Target, a GerMN domain-containing protein from unclassified Chloroflexota: MPATPSSPSSGQTVKIFLVAISDNGVSGKKFGCDDSLVAVDVSVTPTVAVLRTALNELLSIKSDYYGQSGLYNALYQSNLEIDNLGLKNGLASIYLKGNLVLGGICDNPRVEEQLRATALQFSTVSEVEIFINGKPLAEVLSERG

Starting minibinder: DQAERNFRAFRREIENANDNDFFQFDLTFEQAQRLARRIFDAYAASLSSRRQRRRARRAYRRMMRVLRRRFRRRERRQQ

Backbone model:
């Protein structure tokens, strides 16, 4: 007899994007300091507010490496929360408040790509702009050095 | 039961979230419909009686009317 099919899944996952340091694109999209940008599925309570949920999942990770994955989170020392979030005509406007705390200069492309890719995973999002305490992320990052 | 908890949570969001939270939705209506159906199908499959499944179906149809109404409001506000 054929195997009994499993029950329909009622859960939902969203992706967050993390970093395989110095991976040279082997595990994901090559970027920055020869790193790979890697998607990780996270189980979440079902929601239609998927952008806010995915961003909150990413921002909640406070360890430098995620579980036993070997994947690095450049945001692990930061205390950021969503102040405001907009989506209009494909443009996701992400206003974060709090403290951005990064390590060396290679964390600049890491934080930028982690946030951008996490937002861009959704078919309703085609462009992303990010602000930290009202200042464009690009300006914040350029001031580090 | 996880299927029941997921259905209740999703329904609570659709029926009770204020419009400002709702207007930050990133799914299309079609994507939200597919998600709602998957959550409902799993819940209905977990129920043992025809009466329970009928009640669940009525709750699902009510939730879907609310979902459609809210997406129409979102579209008008974003224009």
């Amino acid at each position: 007899m054929p195997a009994t099919p499993s029950s329909p899944s009622s859960g939902q996952t969203v992706k967050i994007f993390l970093v395989a340091i110095s991976d040279n694109g082997v595990s994901g999209k090559k970027f920055g300091c020869d790193d790979s940008l890697v998607a990780v599925d996270v189980s979440v309570t079902p929601t239609v507010a998927v952008l806010r949920t995915a961003l909150n999942e990413l921002l909640s990770i406070k360890s430098d490496y995620y579980g036993q994955s070997g994947l690095y989170n450049a945001l692990y020392q930061s205390n950021l929360e969503i102040d405001n979030l907009g989506l209009k005509n494909g443009l996701a406007s992400i206003y974060l408040k709090g403290n951005l705390v990064l390590g060396g200069i290679c964390d600049n492309p890491r934080v930028e790509e982690q946030l951008r890719a996490t937002a861009l995973q959704f078919s309703t999002v085609s462009e992303v702009e990010i602000f930290i305490n009202g200042k464009p992320l690009a300006e914040v990052l350029s001031e580090r050095g | 039961d996880q299927a029941e908890r997921n259905f209740r949570a999703f329904r609570r969001e659709i029926e009770n979230a204020n419009d400002n939270d709702f207007f930050q939705f990133d799914l299309t209506f079609e994507q939200a419909q597919r998600l709602a159906r998957r959550i409902f199908d799993a819940y209905a499959a977990s129920l043992s009686s025809r009466r329970q499944r009928r009640r669940a179906r009525r709750a699902y149809r009510r939730m879907m009317r609310v979902l459609r109404r809210r997406f129409r409001r979102r579209e008008r506000r974003q224009q």

All structures and changes in binding described here were computed, and none was checked by experiment.

The first step was D26E, in a binder loop. D26 lay against the target's V50 and L51 and hydrogen-bonded to their backbone, while its own backbone bonded to T124. Predicted affinity stayed about the same, and the starting sequence remained the working design. Glutamate kept those bonds, added a backbone bond to V48 and rested on A49, L51 and L87. Extra reach with the same charge apparently offered little.

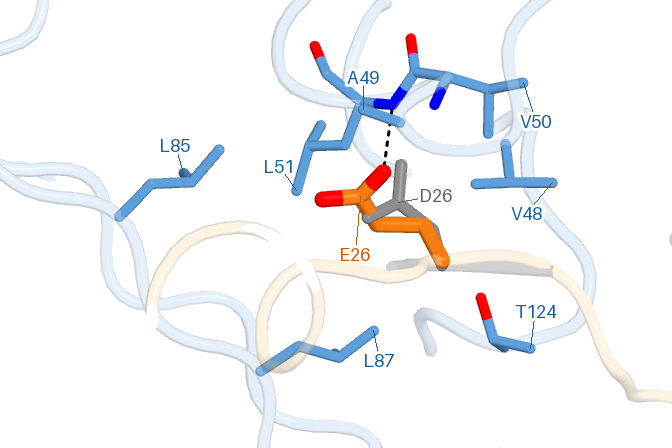
D26E near the target's V50, L51 and T124, with the old side chain gray, the new one orange and target residues blue. Each close-up shows one of several predicted models, with close polar atoms joined by dashes; the text counts only contacts that most of the models share.

Next door, F25V replaced a ring that touched the target's V48 and A49. The result was a better predicted binder and became the working design. Valine touched only V48, so a compact hydrophobic group may have fitted this spot more comfortably.

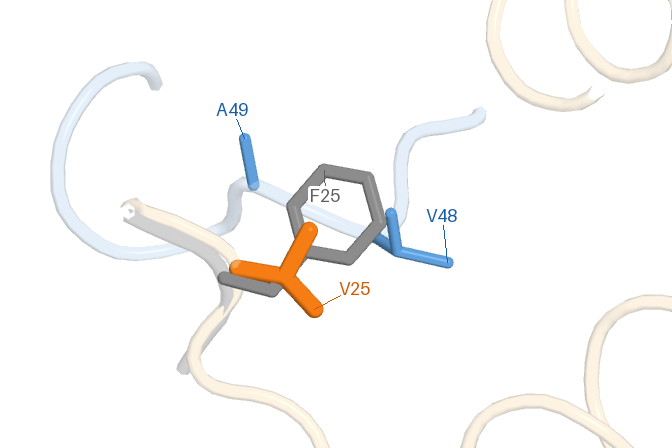
F25V with the target's V48 and A49.

A9R changed an alanine in the binder's first helix that only grazed the target's T45. Predicted affinity fell, and alanine was retained. Arginine leaned on T45, and the binder's A45 met the target's P8. The long, charged side chain found no salt bridge, which may have left it costly to accommodate.

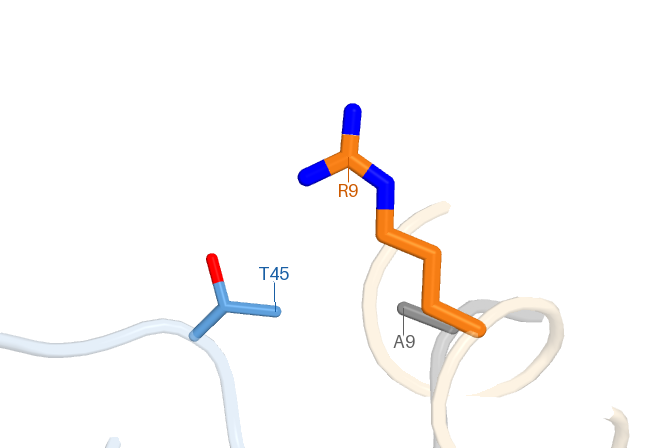
A9R beside the target's T45.

In the same helix, N6I removed an amide that hydrogen-bonded to the target's S10, including its backbone, and touched P46. This was a poorer predicted binder and was set aside. Isoleucine kept only P46. The binder's loop also shifted, with V25 trading V48 for L51 and L87, and D26 losing V50 while gaining V48. That rearrangement may have mattered more than the lost S10 bonds.

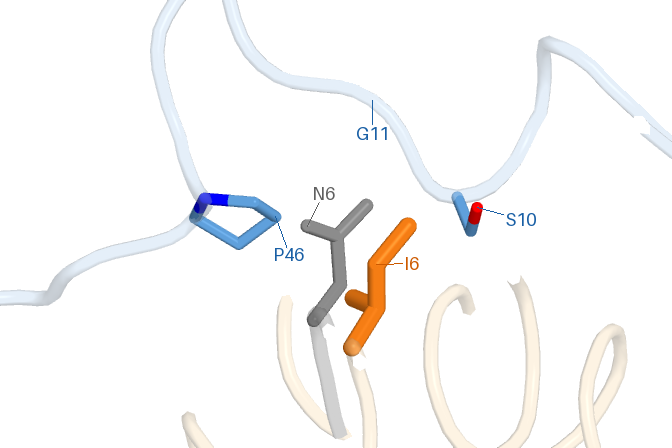
N6I with the target's S10, G11 and P46.

L67N altered the binder's fourth helix, where leucine had no lasting contact with the target. Predicted affinity was lower, so leucine stayed. Asparagine made no lasting contact either, leaving the result unexplained at the interface. As a polar residue with weak helix propensity, it may have unsettled the binder's fold.

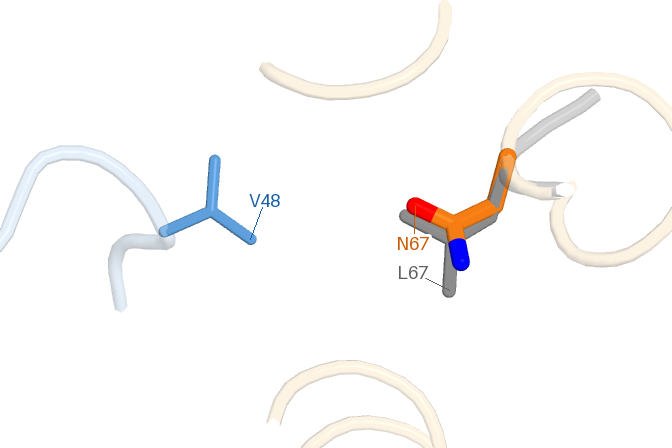
L67N, shown with the target's V48.

The next replacement, V25W, exchanged the valine resting on the target's V48 for tryptophan. Predicted affinity dropped, and valine was kept. The indole still touched only V48, and the binder's N6 lost its bond to the S10 backbone. With valine ahead of both aromatic residues, the site seemed to favor a small side chain.

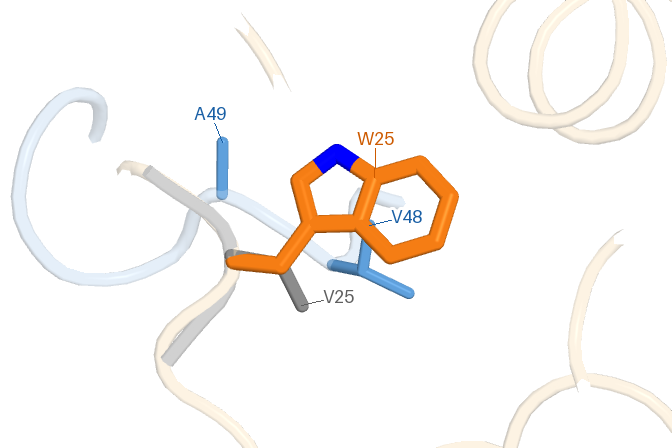
V25W with the target's V48 and A49.

D26A removed the carboxylate that bonded to the backbone of the target's V50 and L51. Predicted affinity rose, and the replacement entered the working design. Alanine gave up those bonds, kept the backbone bond to T124 and touched F122, while the binder's F22 reached V48. For aspartate and glutamate alike, stripping water from a charge among hydrophobic residues probably cost more than the hydrogen bonds repaid.

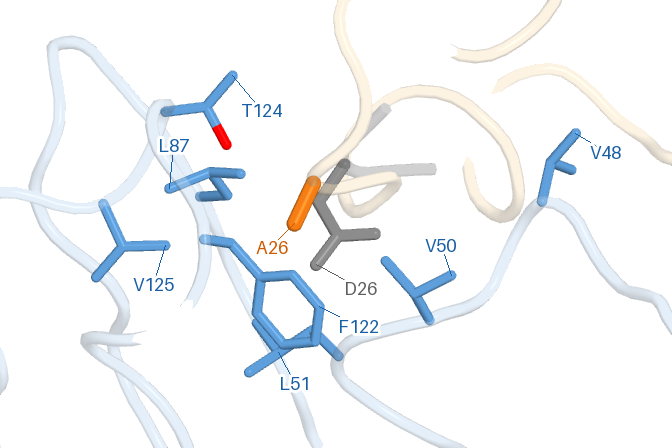
D26A among the target's V50, L51, F122 and T124.

One step combined A17M, F23D and R62E. The binder's A17 and R62 had no persistent target contacts, and F23 just brushed the target's L87. Together they gave a better predicted binder, and all three were carried forward. M17 settled on V48 as the binder's F22 left it; D23 still only brushed L87, and E62 stayed clear of the target. The methionine packing could have helped, as could the binder's reduced positive charge, but the contributions could not be separated.

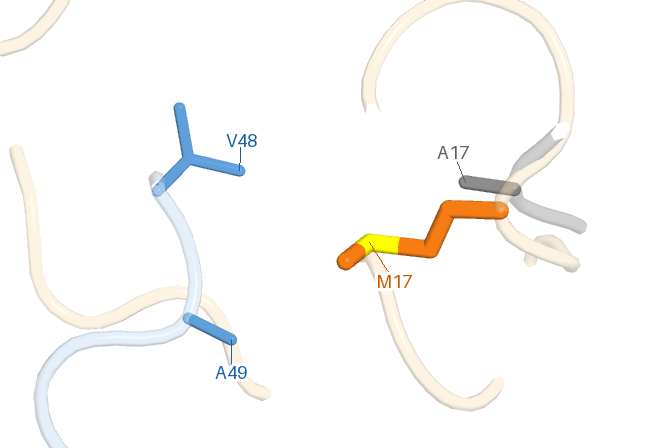
A17M with the target's V48 and A49.

N6F put a ring in place of the asparagine that bonded to the target's S10 and touched P46. Predicted affinity hardly moved, and the working design kept N6. Phenylalanine spread across S10, G11, T45 and P46, so broader packing may have offset the missing hydrogen bond.

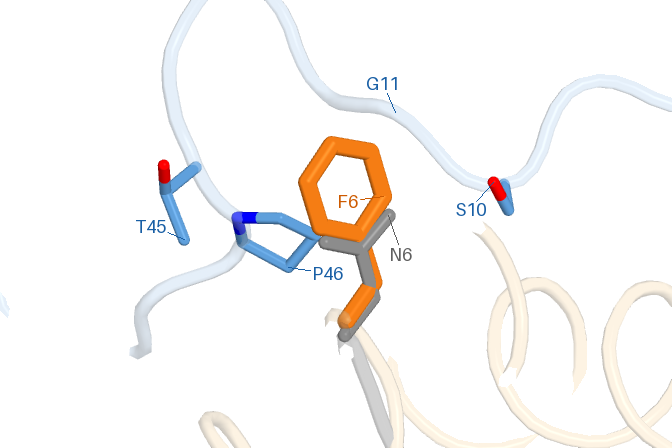
N6F with the target's S10, G11, T45 and P46.

In the binder's third helix, R38M replaced an arginine bonded to the backbone of the target's G11. The variant had similar predicted affinity and was not adopted. Methionine lay against P5, G11 and Q12. The binder's E13 gained packing on V48, while N6 lost its bond to S10 and A42 its contact there. Gains and losses plausibly cancelled.

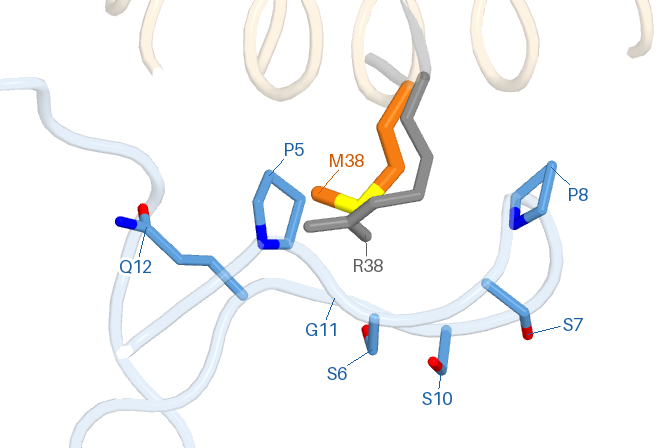
R38M near the target's P5, G11 and Q12.

E13M, L35M and I39V came together. The binder's E13 had rested on the target's T47 and bonded to it and to the V48 backbone; L35 touched Q12, and I39 touched P46. Predicted affinity was essentially unchanged, and none was kept. M13 packed against T47 and V48 without the bonds, M35 reached Q12, T47 and V48, and V39 held P46. The binder's N6 lost its S10 bond and M17 left V48, so the added packing may only have compensated for losses.

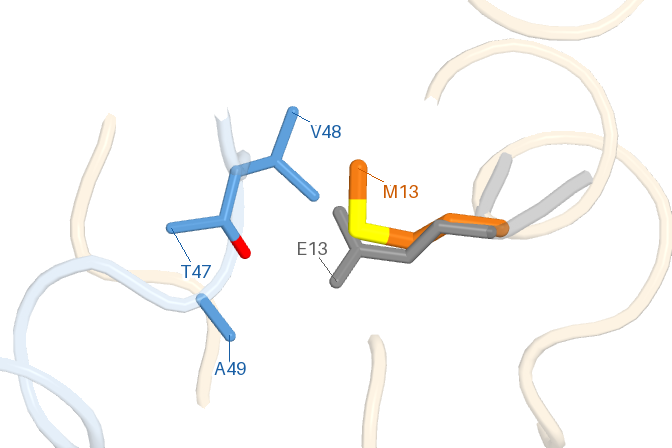
E13M with the target's T47, V48 and A49.

I39V was then tried alone, shortening the side chain that lay on the target's P46. It was neither a better nor a poorer predicted binder, and isoleucine stayed. Valine still reached P46, suggesting that the extra carbon was dispensable. On V48, the binder's E13 gained a contact and M17 lost one.

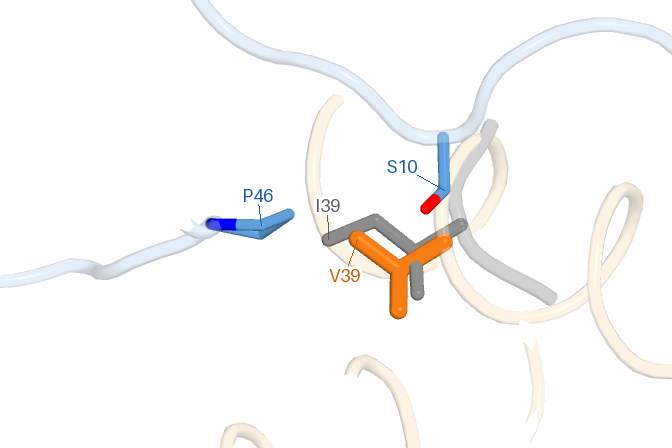
I39V with the target's S10 and P46.

E13N swapped an amide for the glutamate bonded to the target's T47 and V48 backbone. Predicted affinity held level, leaving the working design as it was. Asparagine reproduced those bonds and the T47 packing, so the negative charge appeared unnecessary. Elsewhere, the binder's D21 formed a salt bridge with the target's R52 and N6 bonded to the S10 backbone, while M17 lost V48.

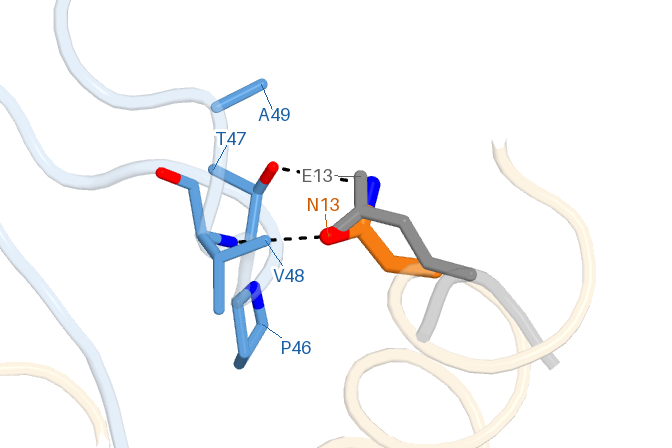
E13N with the target's P46, T47, V48 and A49.

Another step joined N6F, V25L and L27W. The binder's N6 had contacted the target's S10 and P46, V25 had touched V48, and L27 had covered V48 and V50. Predicted affinity fell sharply, and the set was discarded. No reliable bound arrangement emerged, so new contacts could not be assigned. Because N6F alone had been tolerated, crowding by the enlarged loop residues was a reasonable suspicion, though neither could be singled out.

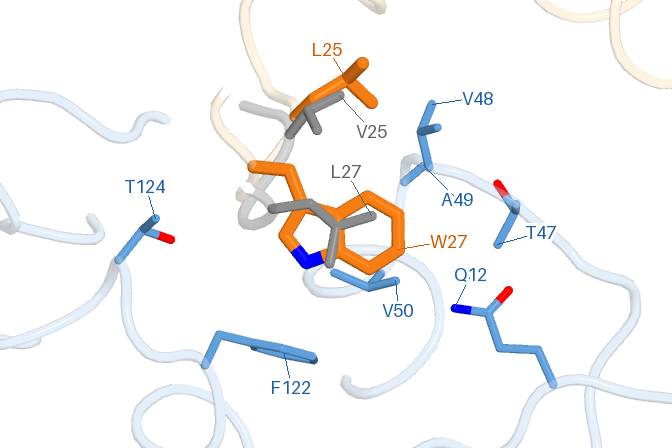
L27W and V25L near the target's V48, A49, V50 and F122.

N6K placed lysine where asparagine had bonded to the target's S10 and rested on P46. There was little change in predicted affinity, and N6 remained. Lysine kept just the P46 contact. The S10 bond therefore looked dispensable, and its loss alone was unlikely to explain the earlier isoleucine result.

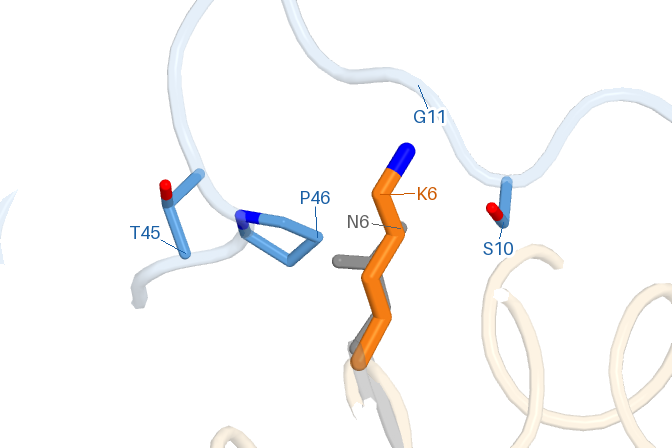
N6K with the target's S10, G11, T45 and P46.

L27Q, I39A and A42R changed binder residues that touched, respectively, the target's V48 and V50, P46, and S9 and S10. The combination was a poorer predicted binder and was dropped. Q27 still met both valines, A39 no longer held P46, and R42 bonded to the S10 backbone. The binder also lost the N6 bond to S10, the M17 contact with V48 and the Q24 bond to the L85 backbone. A polar group against the valines or the uncovering of P46 could each have contributed.

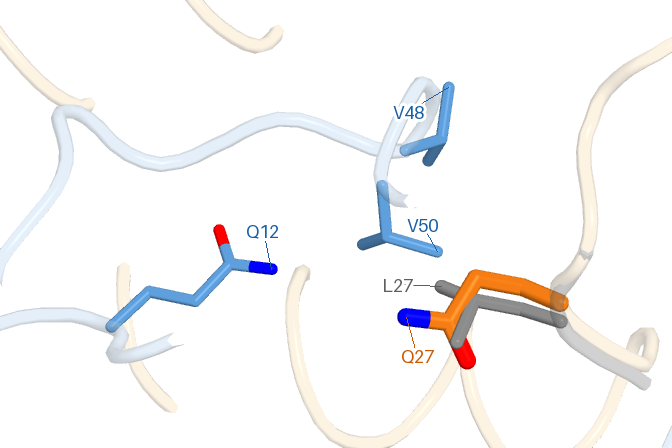
L27Q with the target's Q12, V48 and V50.

The best design overall carried F25V, D26A, A17M, F23D and R62E. Its predicted affinity was far higher than that of the starting design, and its interface was modelled with confidence.

Final sequence: DQAERNFRAFRREIENMNDNDFDQVALTFEQAQRLARRIFDAYAASLSSRRQRRRARRAYREMMRVLRRRFRRRERRQQ

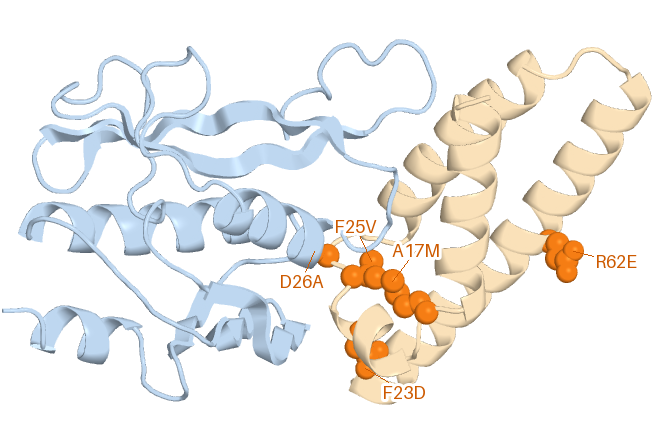
The final complex, with the target pale blue, the binder pale orange and side chains that differ from the start as orange spheres.

The predictions favored hydrophobic cover for the target's P46 to V50 loop. Binder residues F10, I14, M17, V25 and L27 surrounded V48, while F10 and I39 covered P46. Position 25 did best with compact valine, and position 26 with alanine, which touched the target's F122 and kept the backbone bond to T124. Position 39 accepted isoleucine or valine.

Around this core, the binder's E13 bonded to T47 and V48, Q24 to R52 and L85, Q31 to S123 and R38 to G11. Positions 13 and 38 tolerated alternatives without predicted gain, as did position 6 with phenylalanine or lysine; Q24 and Q31 were never varied. The predictions argued against aromatic bulk at binder position 25, an acid at 26, arginine at 9, isoleucine at 6 and asparagine at 67. More tentatively, since it changed only alongside other residues, they favored keeping leucine at 27.